Tuning a minibinder for a Rhizobium aldolase

The target, 2,4-dihydroxyhept-2-ene-1,7-dioic acid aldolase from Rhizobium sp. Root1204, has this sequence: MREATTRFATENGQKYLTQLCKHFAHKIDVTQSGDQGELRFSCGTGYLKAKSDGLHIRVLSPDDTNLNDTKSVIEDHLLRFAFRENAGPLVWYPVGSATVNFLEDKDDQD

The starting binder has 66 residues: PSPEEILRAAEEAMKALLSSLSEDEFMRVAKEREEDMKSLARELGAEEIAERFEDFLDDLLEKFAQ

This is the structural model for those sequences.
Amino acid sequence: MREATTRFATENGQKYLTQLCKHFAHKIDVTQSGDQGELRFSCGTGYLKAKSDGLHIRVLSPDDTNLNDTKSVIEDHLLRFAFRENAGPLVWYPVGSATVNFLEDKDDQD
Amino acid sequence: PSPEEILRAAEEAMKALLSSLSEDEFMRVAKEREEDMKSLARELGAEEIAERFEDFLDDLLEKFAQ
């Protein structure tokens, strides 16, 4: 499994969480509970949490191709809904499982 | 024109642009028109039309999403 996280800095995180969940609710499995949401795409799952400093997003996918697709679908919709903020592209941070797997592969090389 | 007529005209202008602009161009124009509407609504003492235009744009932009 491949994982990445990002934070969209905004005072409107709850608004965008609700917009994202509402938009996808008739397309995929969506769960929203207060300040948290889960978007279950065929390419991966997005876990969203609205905090005072922005919308926190974690994505989980089977491989890099699906991970990039999941990042893109969430980012493209978020930036569309957040058009007022003049935000640039999100910065995504890979999480340790990918780094550990890479290091293990290098250690196995002869 | 009344505040209501101004709002309706702005809404119709944005709908007309929906099919002729790229998504990025549409979002840029939408932001500019919203800023213009806020300024005009403030001048008219009719801030509610700016709020309604915000809601309209949020709804309209959901049409681009898949």

The site is largely helical, combining the target's positively charged K15, R80 and R84 with its aromatic F81 and F83. The binder meets it mainly with its second and third helices. All structures and outcomes here are predictions, with no measurements behind them. Each variant mutates the best design so far, called the template, and is compared with it.

Does F to L at position 64 undermine what the template does well? No, it is predicted to keep pace. The binder's F64, in helix 3, only grazes the target's R80, and leucine makes no lasting contact, so little seems at stake. The template stays.

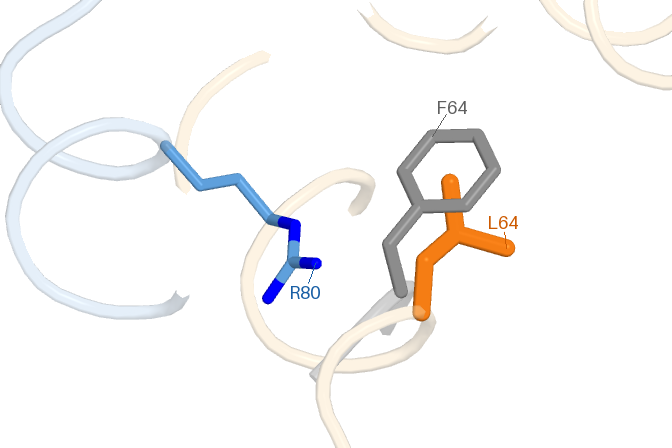
F to L at position 64 beside R80, with the old side chain gray, the new one orange and the target blue. These views use one predicted model apiece and draw its polar contacts as dashes; the discussion ignores those that don't recur across predictions.

Would M to L at position 27, together with E to D at position 34, make the binder better? Probably, yes, and by a wide margin. Both helix 2 positions keep their partners: L27 rests against the target's R80 and F83, and D34 forms a salt bridge with its R84. Shorter, less flexible side chains may hold these contacts more economically, but neither mutation can be credited alone. Meanwhile, the binder's L61 loses touch with R80, and its K38 comes near the similarly charged R84. This variant becomes the template.

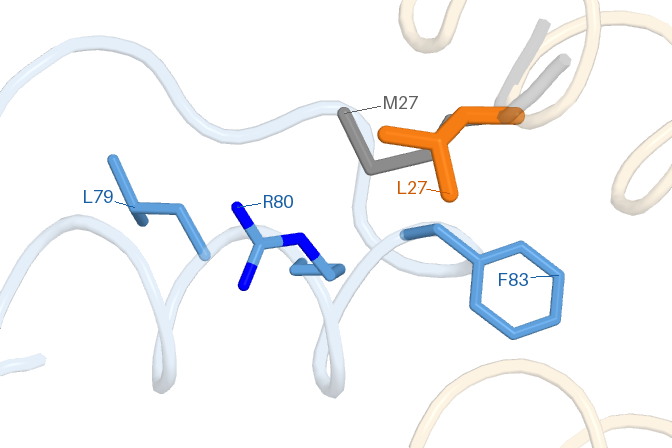
M to L at position 27, with the target's L79, R80 and F83.

Hypothetically, would E to L at position 54 make binding worse or better? Much worse, with no reliable complex predicted. In helix 3, the binder's E54 forms a salt bridge with the target's K15 and lies against its R84, with a backbone hydrogen bond there too. Leucine cannot pair with a charge, which plausibly explains the loss. The mutation is dropped.

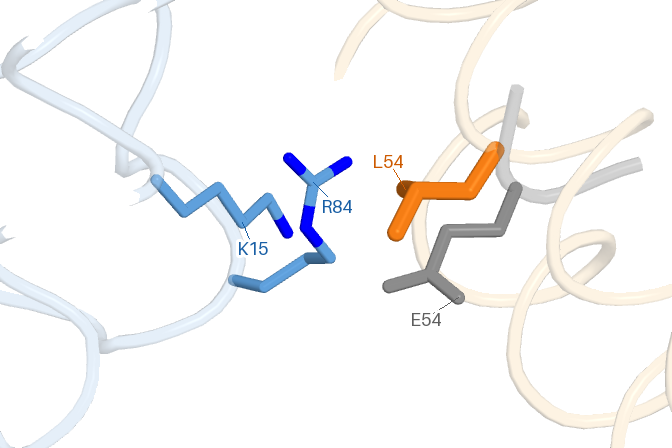
E to L at position 54, with the target's K15 and R84.

With E to D at position 62, is binding tightened or loosened? Tightened, the prediction says. The binder's E62, in helix 3, lies against the target's K22 and H23, forming a salt bridge with the first and a hydrogen bond to the backbone of the second. Aspartate gives up K22 and concentrates on H23, with packing and hydrogen bonds, while the binder's E54 stops packing against R84. The shorter acid may suit the distance to the histidine better. D62 joins the template.

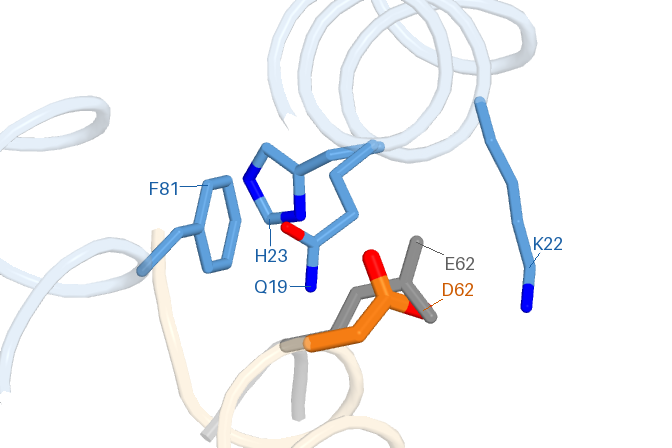
E to D at position 62, with the target's Q19, K22, H23 and F81.

Is L to V at position 61 expected to increase affinity? Yes, an increase is expected. Here in helix 3, leucine touches only the target's F83, whereas valine reaches both F83 and R80. The binder's D62 gains contact with the target's F81 but loses its backbone hydrogen bond to H23, and the binder's L57 eases away from F83. A smaller hydrophobic group perhaps lets the helix settle more snugly. V61 is carried forward.

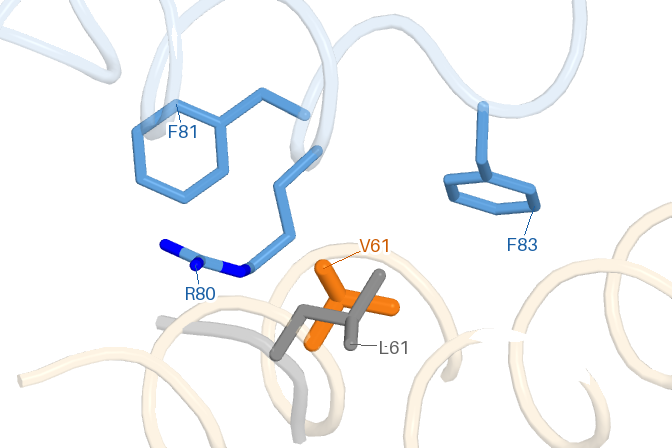
L to V at position 61, with the target's R80, F81 and F83.

Would D to E at position 36 count as affinity maturation? No, predicted affinity stays flat. Neither acid at this helix 2 position holds a contact with the target, so the template keeps D36.

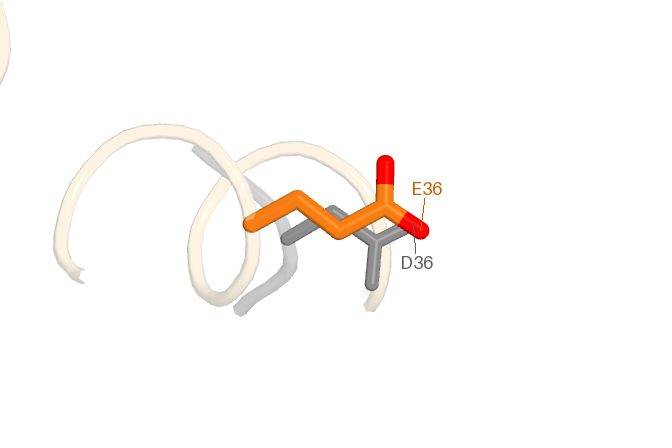
D to E at position 36, with no target residue near enough to draw.

Does D to E at position 59 undermine the template? No, it holds level in the prediction. The binder's D59, in helix 3, has no regular partner, while the longer glutamate reaches the target's K22 for a salt bridge. Exposed ion pairs compete with water, which may be why this one brings no clear gain. It is not kept.

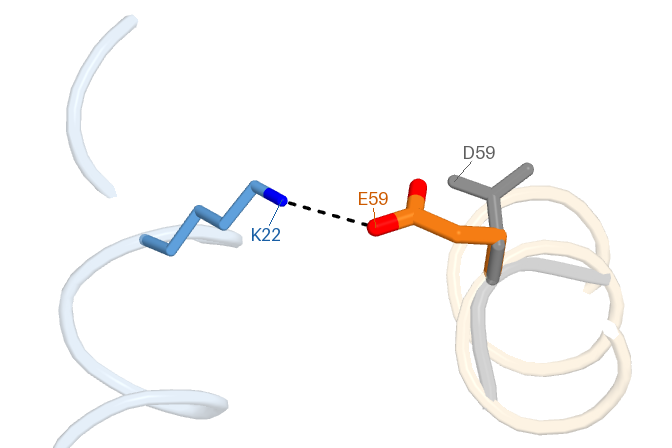
D to E at position 59, with the target's K22.

Would E to M at position 11 make the binder better? Probably not; it looks unchanged. This helix 1 position lies away from the target, and neither the charged nor the hydrophobic side chain engages it. E11 stays.

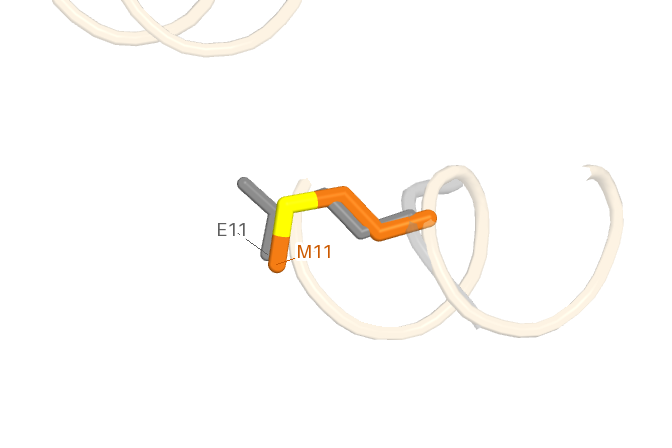
E to M at position 11, with no target residue near enough to draw.

Would L to H at position 57 make this binder worse or better? Far worse, according to a prediction that finds no dependable binding arrangement. The binder's L57, in helix 3, only brushes the target's F83 and R84, so lost contacts hardly explain it. A rigid, polar ring may fit poorly beside F83 or disturb the binder's own packing. L57 stays.

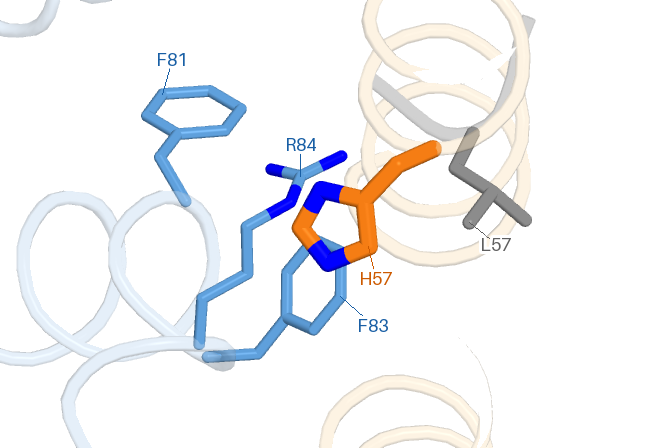
L to H at position 57, laid onto the template's pose, with the target's F81, F83 and R84.

With E to M at position 23, is predicted binding tightened or loosened? Seemingly neither. The binder's E23, in helix 2, lies along the target's R80 and forms a salt bridge with it. Methionine keeps only the packing, and the binder's D62 and A65 lose contact with F81 and R80, respectively. This salt bridge appears dispensable, but the template is unchanged.

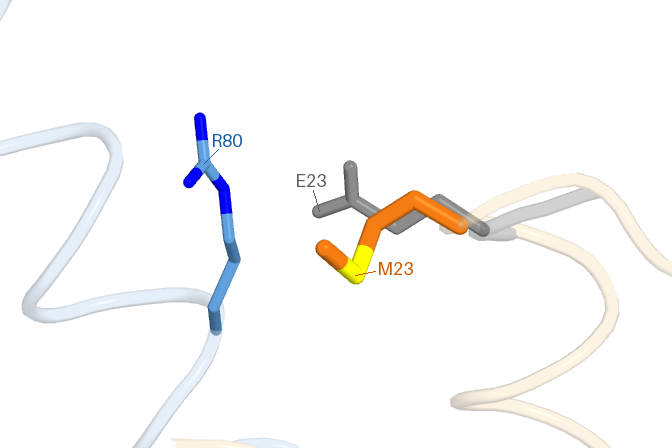
E to M at position 23, with the target's R80.

Is Q to N at position 66 expected to raise affinity? No; no change is expected. The binder's last residue makes a backbone hydrogen bond to the target's H23 either way, so side-chain length seems to matter little. Q66 remains.

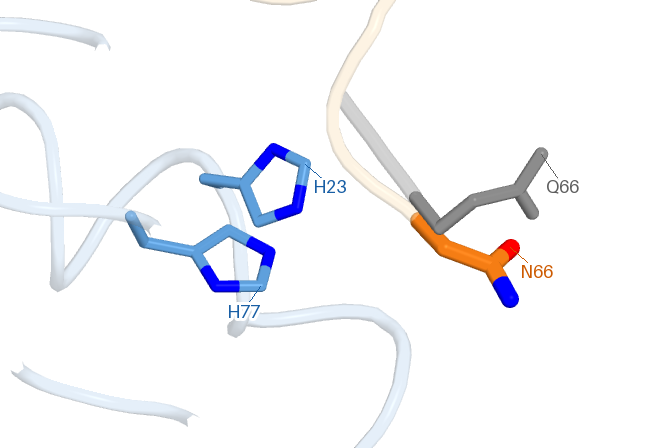
Q to N at position 66, with the target's H23 and H77.

Would D to Q at position 34 be an affinity-maturing change? No, it erodes predicted affinity. Glutamine still lies against the target's R84, but a neutral hydrogen bond replaces the salt bridge. The binder's K31 gains a hydrogen bond to the R84 backbone, its K38 moves away from that arginine, and its D62 shifts its packing from F81 to H23. None of this makes up the difference, suggesting that the negative charge matters. D34 stays.

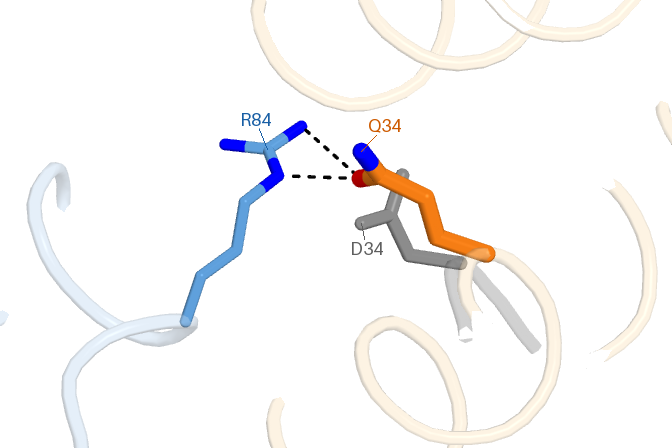
D to Q at position 34, with the target's R84.

Does L to M at position 27, combined with L to F at position 57, undermine the template? Yes, severely: no trustworthy complex is predicted. The binder's L27 sits against the target's R80 and F83, with L57 just skimming F83 and R84. The starting design accommodates M27, and histidine also fares badly at 57, so crowding by a ring is a reasonable suspicion, though this pair cannot settle it. Both mutations are discarded.

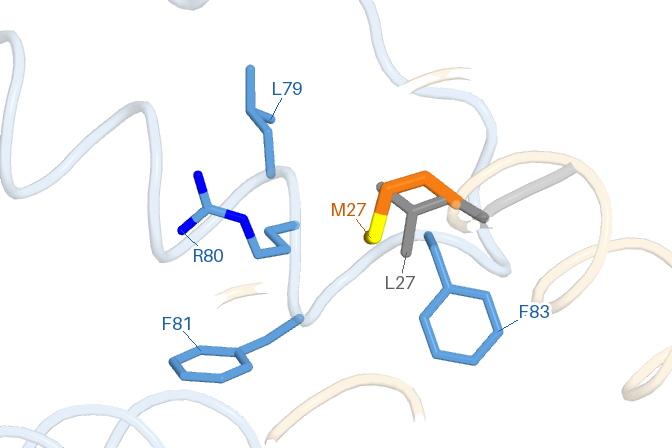
L to M at position 27, laid onto the template's pose, with the target's L79, R80, F81 and F83.

Would D to E at position 62 make the binder better now that V61 is present? Probably not; it looks worse. Glutamate keeps the hydrogen bond to the target's H23 and the contact with its F81, and even adds packing on H23. The contacts do not explain the decline, but aspartate is again preferred and is retained.

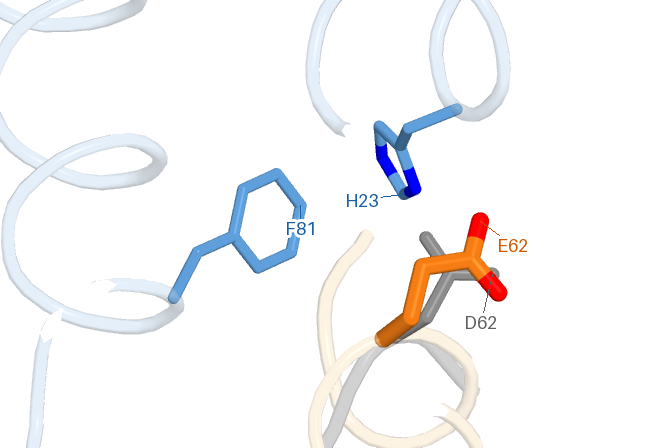
D to E at position 62, with the target's H23 and F81.

Hypothetically, would D to E at position 62 plus K to G at position 63 make binding worse or better? Much worse, with no convincing pose computed. The binder's K63 has no persistent target contact, yet the drop exceeds that from E62 alone. Glycine may loosen the end of helix 3, which presents residue 62 to the target's H23 and F81. Neither mutation is kept.

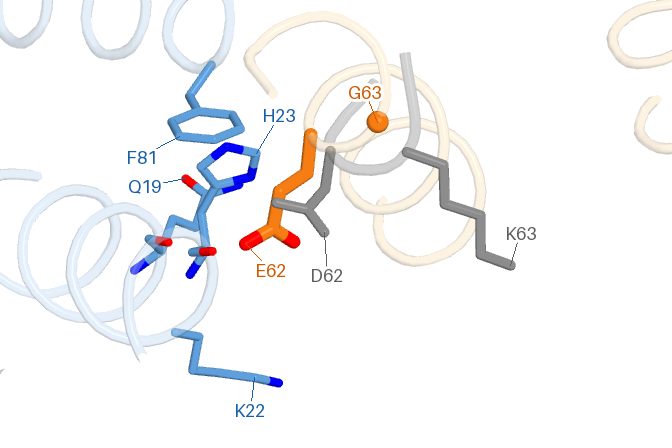
D to E at position 62 and K to G at position 63, laid onto the template's pose, with the target's Q19, K22, H23 and F81.

With A to E at position 13 and K to A at position 31, is binding tightened or loosened? Neither, going by the prediction. The binder's position 13, in helix 1, makes no steady contact either way. In helix 2, its K31 rests on the target's F83 and R84, while alanine keeps only F83. The long side chain seems optional, at least in this pairing, and the template stands.

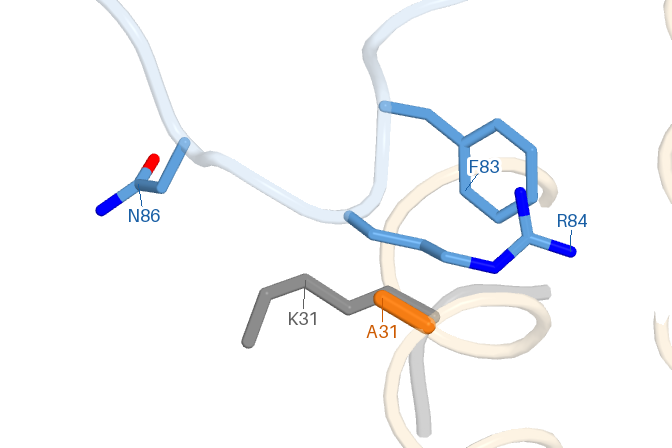
K to A at position 31, with the target's F83, R84 and N86.

The best design carries L27, D34, V61 and D62. It has a confidently modelled interface and is predicted to bind far better than the start: PSPEEILRAAEEAMKALLSSLSEDEFLRVAKERDEDMKSLARELGAEEIAERFEDFLDDLVDKFAQ

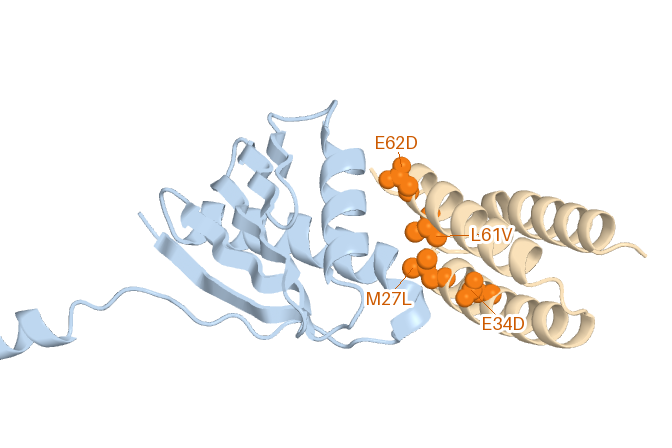
The final complex, with the target pale blue, the binder pale orange and the mutated side chains as orange spheres.

The predictions favor compact hydrophobic side chains against the target's R80 and F83, supplied by the binder's L27 and V61, with A30 and A65 alongside and leucine retained at 57. Around this patch they favor acids: D34 for the target's R84, E54 for K15, and a short D62 for H23 and F81. The binder's D58 also bridges K15 and R84, though it is never varied. Salt bridges from binder positions 23 and 59 appear optional. The predictions argue against removing the charge at 34 or 54, lengthening the acid at 62 and, more tentatively, placing rings at 57 or glycine at 63.